Minibinder designs against a Clostridium DUF2691 domain-containing protein

The target is a DUF2691 domain-containing protein from Clostridium.

Target sequence: MKNIGIYFDFSNLVDNPLLTILNPISCELYNWEIFSNDIHLIGNDGKLVNDLLFNNIHFIDGETFYSTIKNSDYYLIFAGFNAFPKDKTYEHVGKYDKFLNSNCEIVIDIYDSVYTTILCKNAILLEEIYKNAIKNNFSKVRYLTDDDIRSNPYAIYA

Starting binder sequence: GLRPILDLAEELLEILESDDGPDYERIQDLIDRMADHAAELVARSDDIDYQSAEFLVEKIRDVRDPEERLKEARKLHRYLRRRVAEQ

Predicted complex (target, then binder):
């Protein structure tokens, strides 16, 4: 089976973990849908505040997406991002079959502060995302196939 | 800990997923009780999981659309279930 994604454990304990995950991805080449956004900003006292990293934002250009992540202190509970090439039309994607049949090229789905699933249609970029996860010592890094996604009770877009 | 909030969230989901007409009074009571428990936990501890639970409960309280409320309740339930199981 062809690899369509990777899994690894997410951690809020590293500095700016989303920035680390995004390192091999040129975010500016995409427009991004934010389909899940329980990503709370951290206040001056170190406590979570009600303000979200992407408050009331559903679609965002890649430059702003990247700079917002880079310049913020946050704690991630649930997060979901769909990437669409800038030269393609984009729409809401909320199911695996629609991901496969749409212009969406990359999905990042972080569930319950731990379970990270990244889908990527481009095999070369998927390999770079895998190598980046290994380089940064993420736990339980493994490739995922179509069968893995379909058989997973914690299916992406859950 | 988080068990009392989990028990209330499970009861809330049974109501929200039911084919019967919504019992808005019971729904509000369950949400308020979850919020009270979460506030008590946060008042006594800086535990990040307690803070997270409080925000997830408040999101359920703030959402007006029934379908969005069900989605948020499911997220809270999934979050709590894992953490209670790990205790």
């Amino acid at each position: 089976m062809k690899n369509i994604g990777i899994y690894f454990d997410f951690s809020n304990l590293v500095d700016n973990p989303l920035l680390t995950i995004l390192n091999p991805i040129s975010c500016e080449l995409y427009n991004w849908e934010i389909f899940s956004n329980d990503i709370h900003l951290i206040g001056n006292d170190g406590k979570l505040v009600n303000d979200l990293l992407f408050n009331n934002i559903h679609f965002i250009d890649g430059e702003t997406f990247y700079s917002t992540i880079k310049n913020s202190d946050y704690y991630l509970i649930f997060a979901g991002f769909n990437a669409f090439p800038k030269d393609k039309t984009y729409e809401h994607v909320g199911k695996y079959d629609k991901f496969l049949n749409s212009n969406c090229e990359i999905v990042i789905d972080i569930y319950d502060s731990v379970y990270t699933t990244i889908l990527c249609k481009n095999a070369i970029l998927l390999e770079e995302i895998y190598k980046n996860a290994i380089k940064n010592n993420f736990s339980k890094v493994r490739y995922l196939t179509d069968d893995d996604i379909r058989s997973n009770p914690y299916a992406i877009y859950a | 800990g988080l068990r009392p909030i989990l028990d209330l969230a499970e009861e809330l989901l049974e109501i929200l997923e039911s084919d019967d007409g919504p019992d808005y009074e019971r729904i509000q009571d369950l949400i308020d009780r979850m919020a009270d428990h979460a506030a008590e936990l946060v008042a006594r501890s800086d535990d990040i999981d307690y803070q997270s639970a409080e925000f997830l409960v408040e999101k359920i309280r703030d959402v007006r659309d029934p379908e969005e409320r069900l989605k948020e309740a499911r997220k809270l339930h999934r979050y709590l279930r894992r953490r209670v199981a790990e205790q």

All structures here are computed, and every statement about binding comes from a prediction of the interface rather than a measurement.

The first design makes F55I in the binder's third helix, where Phe55 lies against the target's His40, Leu48, Val49 and Asn50. Predicted affinity falls, and the starting design remains the running best. Ile55 keeps His40 and Leu48 but misses Val49 and Asn50, probably because a short, branched side chain covers less surface than a ring. Contacts also shift along the fourth helix, where binder Arg83 trades its salt bridge with target Asp112 for a backbone hydrogen bond.

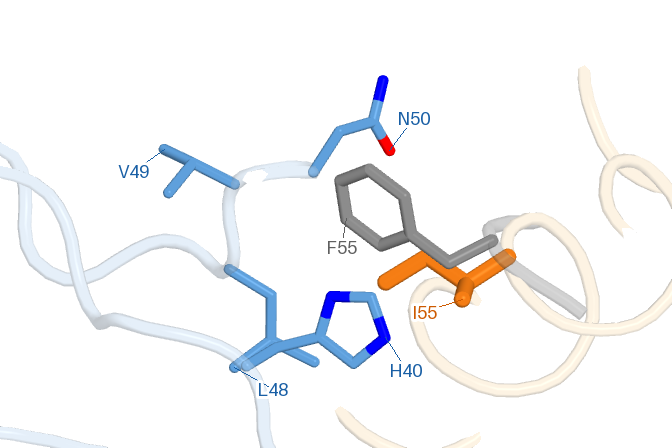
F55I beside target His40, Leu48, Val49 and Asn50, with the old side chain gray, the new one orange and target residues blue. These views use one predicted model apiece and draw its polar contacts as dashes; the text goes by what most predictions agree on, which may be fewer bonds.

R78F replaces an arginine in the binder's fourth helix that rests on target Tyr111. The change is predicted to boost binding, and this design becomes the running best. The new phenylalanine keeps Tyr111 and adds the target's Asp112, Tyr115 and Tyr154. A flat, nonpolar ring likely fits among these tyrosines better than a flexible, charged chain.

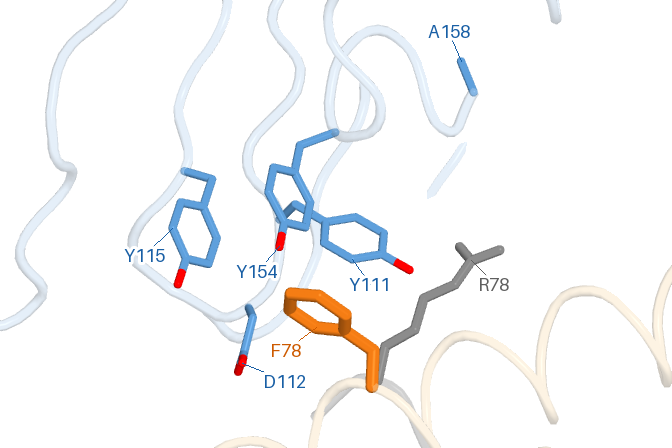
R78F with target Tyr111, Asp112, Tyr115, Tyr154 and Ala158.

Further along that helix, R83W swaps out binder Arg83, which forms a salt bridge with target Asp112. The predicted effect is strongly negative, so the change is dropped. The complex cannot be modelled with confidence, leaving the tryptophan's contacts unknown. Losing the positive charge opposite the aspartate may be part of the cause.

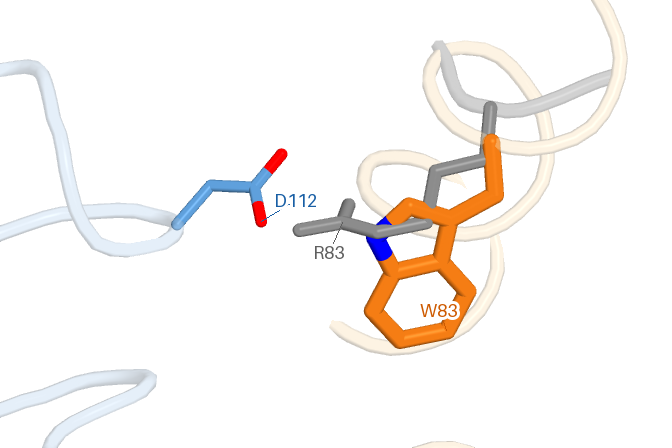
R83W laid onto the earlier design's pose, next to target Asp112.

F78K puts lysine in place of binder Phe78, which touches the target's Tyr111, Asp112, Tyr115 and Tyr154. This design is predicted to bind much worse than the running best and is set aside. Lys78 reaches only Tyr111, as arginine did, and binder Leu56 loses contact with target Asp38. A slender, charged chain seems a poor match for this aromatic patch.

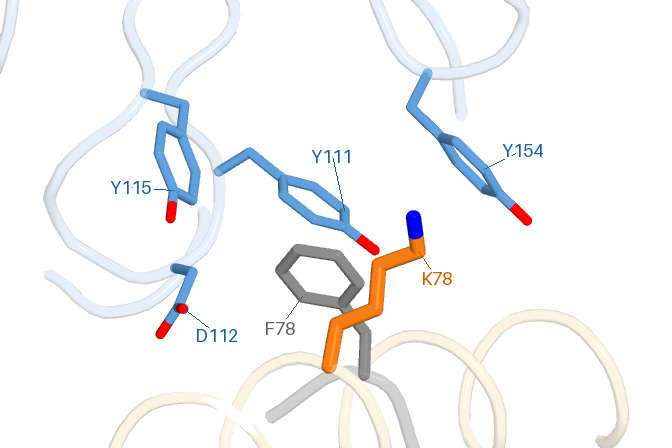
F78K among target Tyr111, Asp112, Tyr115 and Tyr154.

F78Y adds a hydroxyl to the same binder ring, in the same tyrosine-rich surroundings. Predicted affinity falls sharply, and phenylalanine stays. Tyr78 touches the same target residues, and binder Leu56 even gains target Ile77, so the contacts do not explain the result. The hydroxyl may be crowded, or buried without a partner.

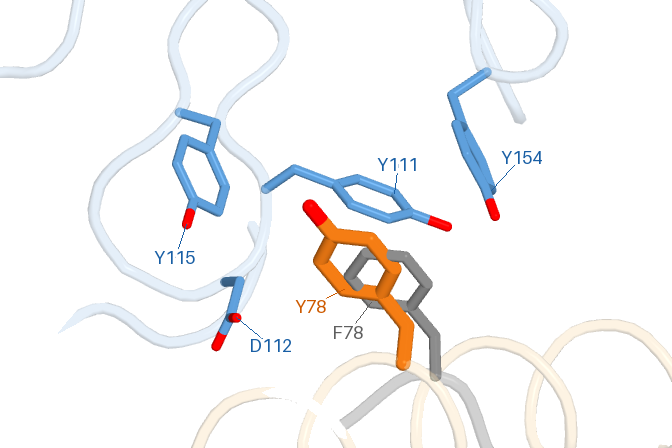
F78Y with target Tyr111, Asp112, Tyr115 and Tyr154.

R83N shortens and neutralizes the binder side chain that pairs with target Asp112. It is predicted to diminish binding greatly and is not kept. Asn83 only grazes the aspartate, apparently lacking both the reach and the charge to hold it. Binder Arg82 now leans on Asp112, while binder Leu56 comes away from target Asp38.

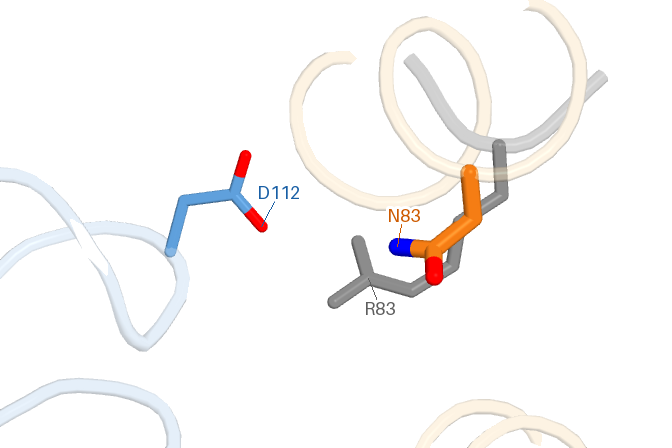
R83N opposite target Asp112.

With R83Q, a longer amide replaces binder Arg83 and its salt bridge to target Asp112. The design is predicted to bind far worse, leaving the running best unchanged. Gln83 finds no lasting contact with the target, and Arg82 and Leu56 shift as they did with asparagine. Extra length in a neutral side chain does not appear to help.

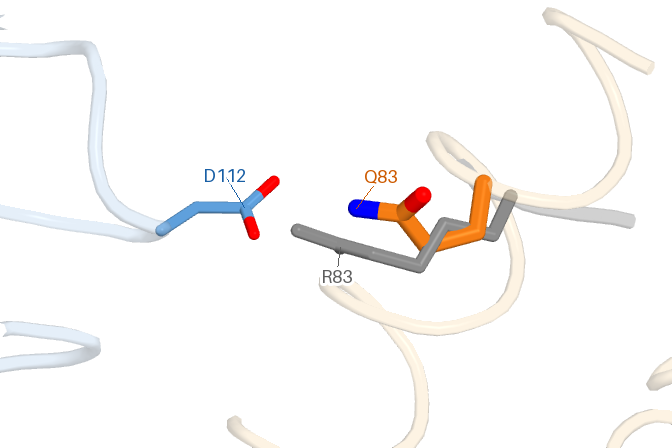
R83Q near target Asp112.

F78M exchanges the binder ring that meets target Tyr111, Asp112, Tyr115 and Tyr154 for a flexible, nonpolar chain. The predicted effect is negative, and the ring is retained. Met78 touches only Tyr111, although binder Arg82 gains a hydrogen bond to Tyr115. The smaller penalty than with lysine or tyrosine suggests that nonpolar character helps here, with the ring's shape supplying the rest.

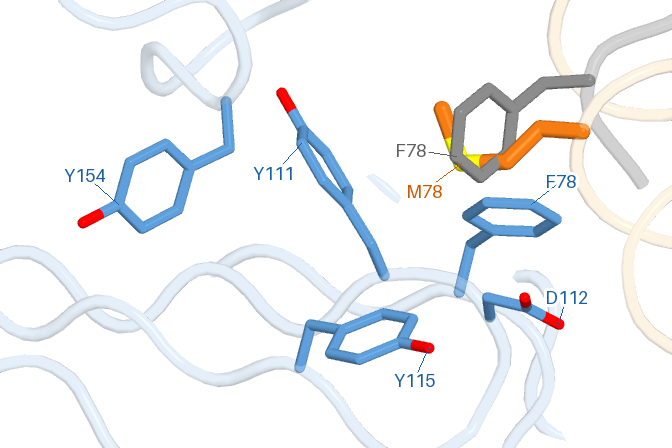
Binder change F78M with the target's own Phe78, Tyr111, Asp112, Tyr115 and Tyr154.

R82F alters binder Arg82, also in the fourth helix, which makes a salt bridge with target Asp112, hydrogen bonds to its backbone and lies against target Tyr115. Predicted affinity falls steeply, so the change is discarded. Phe82 still meets Tyr115 but makes neither polar interaction, which suggests that Asp112 is this position's more important partner.

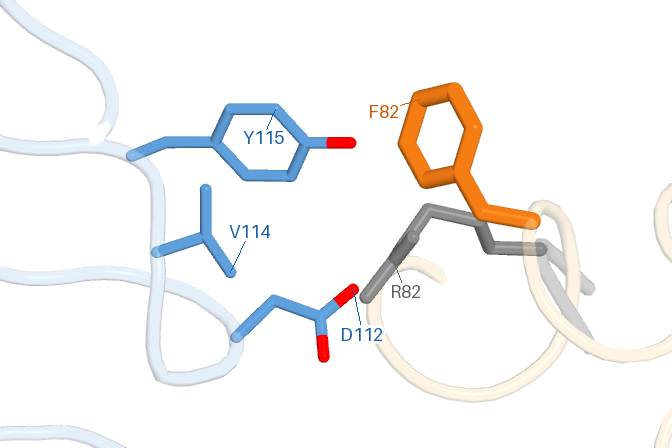
R82F with target Asp112, Val114 and Tyr115.

R82Y tries a ring with a hydroxyl where binder Arg82 engages the target's Asp112 and Tyr115. This change is predicted to diminish binding severely, and arginine stays. Tyr82 holds on to Tyr115 alone. Its hydroxyl could in principle donate a hydrogen bond, but it makes none to Asp112 and cannot supply the missing charge.

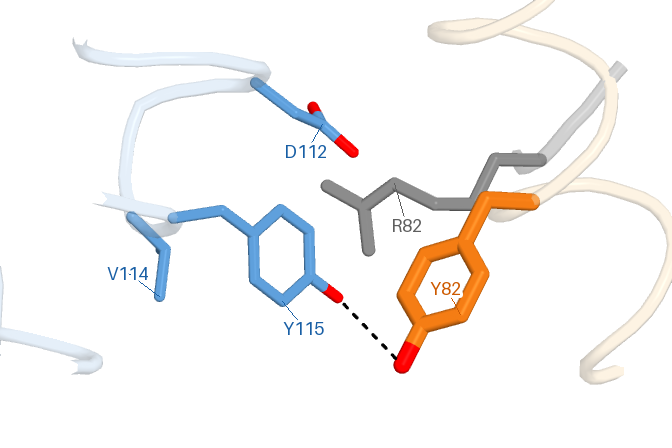
R82Y beside target Asp112, Val114 and Tyr115.

R83K substitutes another positive residue for binder Arg83, the salt-bridge partner of target Asp112. The predicted effect is large and negative, and the running best stands. Yet Lys83 keeps the salt bridge, binder Phe78 gains contact with the target's own Phe78, and binder Arg82 settles against Asp112. These contacts do not account for the loss. Arginine's longer reach and broad guanidinium group may matter beyond charge alone.

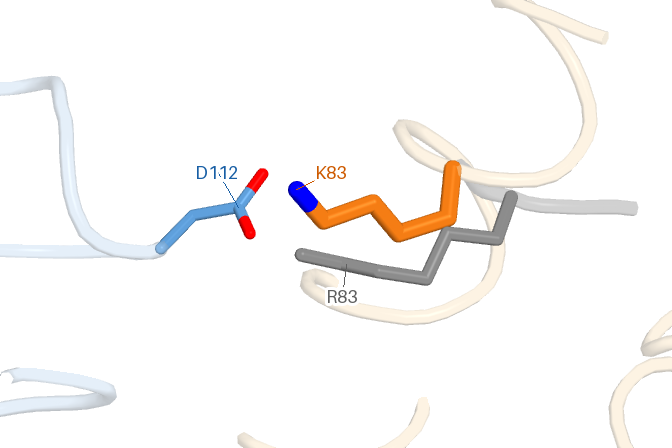
R83K facing target Asp112.

R82K makes the same substitution at binder Arg82, with its bonds to target Asp112 and its packing on Tyr115. Predicted affinity falls, and the change is left behind. Lys82 merely brushes the target's Asp112, Val114 and Tyr115. The drop is milder than with either ring, so positive charge probably has some value, but lysine does not reproduce arginine's hold on both side chain and backbone.

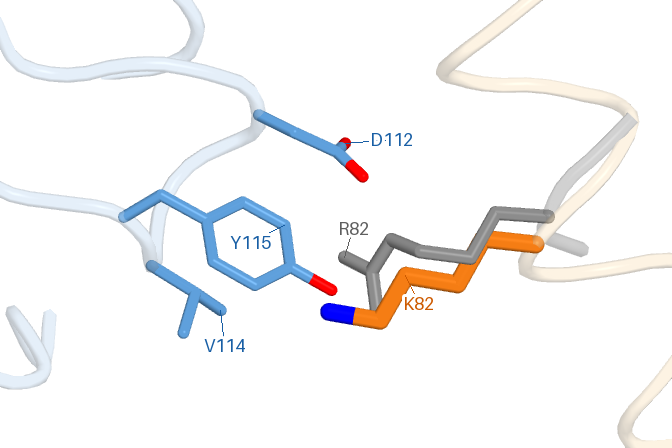
R82K with target Asp112, Val114 and Tyr115.

In the binder's third helix, L56H replaces a leucine that sits against the target's Asp38 and Phe78. The design is predicted to bind much worse and is not carried forward. His56 keeps both contacts and adds a hydrogen bond to Asp38. However, binder Lys75 loses its salt bridge to that aspartate, and binder Phe55 lifts off target Leu48 and Val49. The new bond seems to cost more in neighboring interactions than it returns.

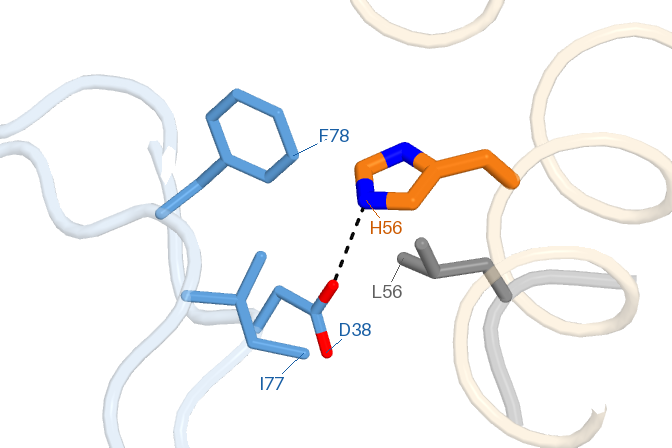
L56H with target Asp38, Ile77 and Phe78.

K75L changes binder Lys75 in the fourth helix, which pairs with target Asp38 and lies along the target's Phe78 and Tyr111. Predicted affinity falls a long way, so lysine is kept. Leu75 preserves the aromatic contacts but cannot form the salt bridge. Binder Leu56 also loses Asp38, while binder Arg82 gains packing on Asp112. As with L56H, the result points to the charge pair with Asp38 being important.

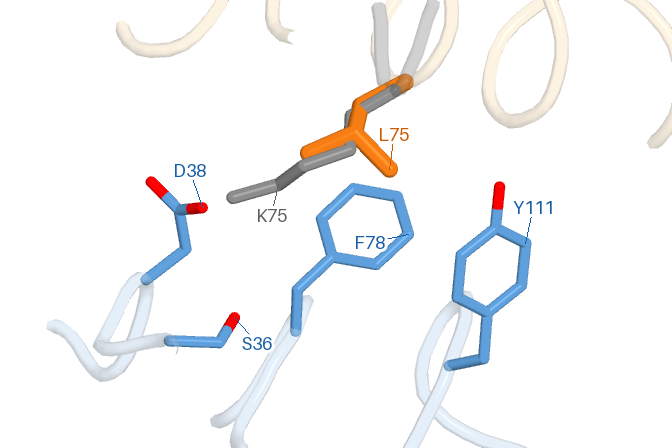
K75L with target Ser36, Asp38, Phe78 and Tyr111.

Q51H replaces binder Gln51 in the third helix, which touches target Leu48 and hydrogen bonds to its backbone. The change is predicted to diminish binding and is dropped. His51 has no consistent target contact, and binder Ser52 parts from target Ile77. The stiffer ring probably cannot place a donor where glutamine's amide does.

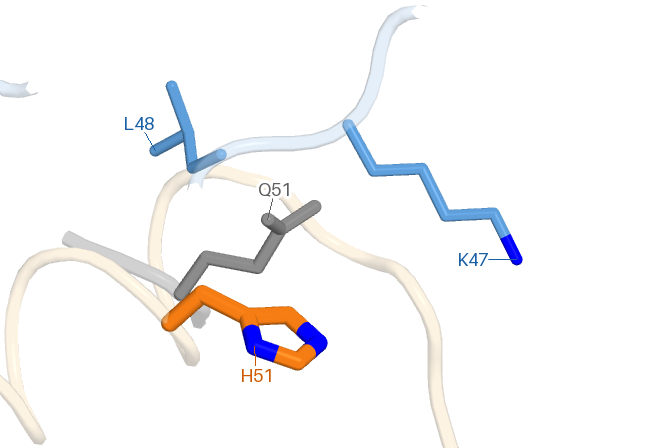
Q51H near target Lys47 and Leu48.

R82L puts an aliphatic side chain where binder Arg82 bonds to target Asp112 and rests on Tyr115. This design is predicted to bind far worse, and the running best is unchanged. Leu82 retains only Tyr115, and binder Leu56 loses target Asp38. As with the rings, nonpolar packing seems unable to make up for the lost bonds to Asp112.

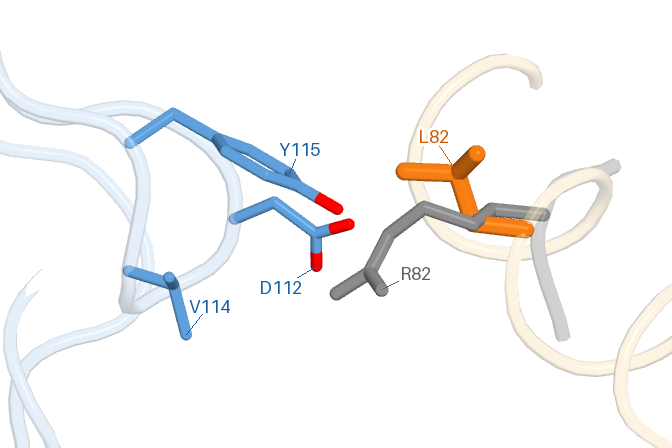
R82L with target Asp112, Val114 and Tyr115.

Y79F removes the hydroxyl from binder Tyr79, a fourth-helix residue that lies against target Ile77. Predicted affinity rises, making this design the running best. Phe79 keeps Ile77 and also touches target Asp112, while binder Gln51 picks up target Lys47. Without a hydroxyl to accommodate, the ring may sit more closely against the target.

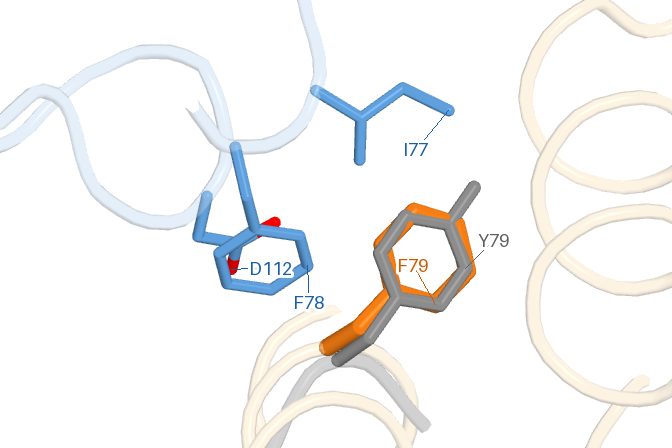
Y79F with target Ile77, Phe78 and Asp112.

The best design overall is R78F+Y79F. It has a confidently modelled interface and is predicted to bind far better than the starting design.

Final binder sequence: GLRPILDLAEELLEILESDDGPDYERIQDLIDRMADHAAELVARSDDIDYQSAEFLVEKIRDVRDPEERLKEARKLHFFLRRRVAEQ

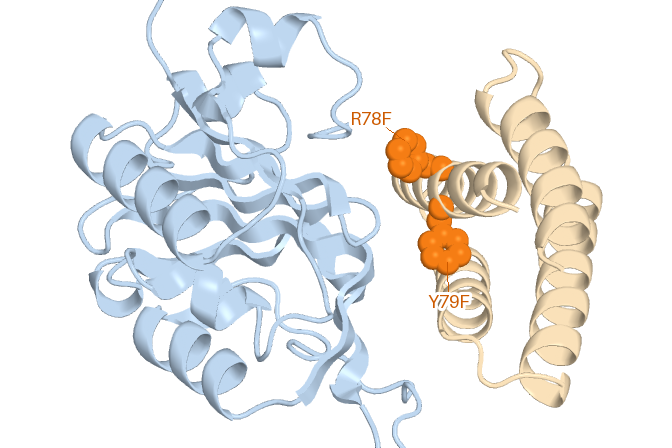
The final complex, with the target pale blue, the binder pale orange and the side chains that differ from the start as orange spheres.

For this target, the predictions favor a binder whose third and fourth helices combine nonpolar rings with well-placed positive charges. Phenylalanine is preferred at binder position 78, against target Tyr111, Asp112 and Tyr115, at 79, against Ile77 and Asp112, and at 55, across His40 and Leu48 to Asn50. Target Asp112 calls for arginine at both binder positions 82 and 83, and target Asp38 for lysine at 75 with leucine nearby at 56. Glutamine at binder position 51 supplies a hydrogen bond to the backbone of target Leu48.

The predictions argue against ring hydroxyls at 78 and 79, flexible chains at 78, isoleucine at 55 and histidine at 51 or 56. They also disfavor neutral residues at 75, 82 and 83, and even lysine is a poor stand-in for either arginine.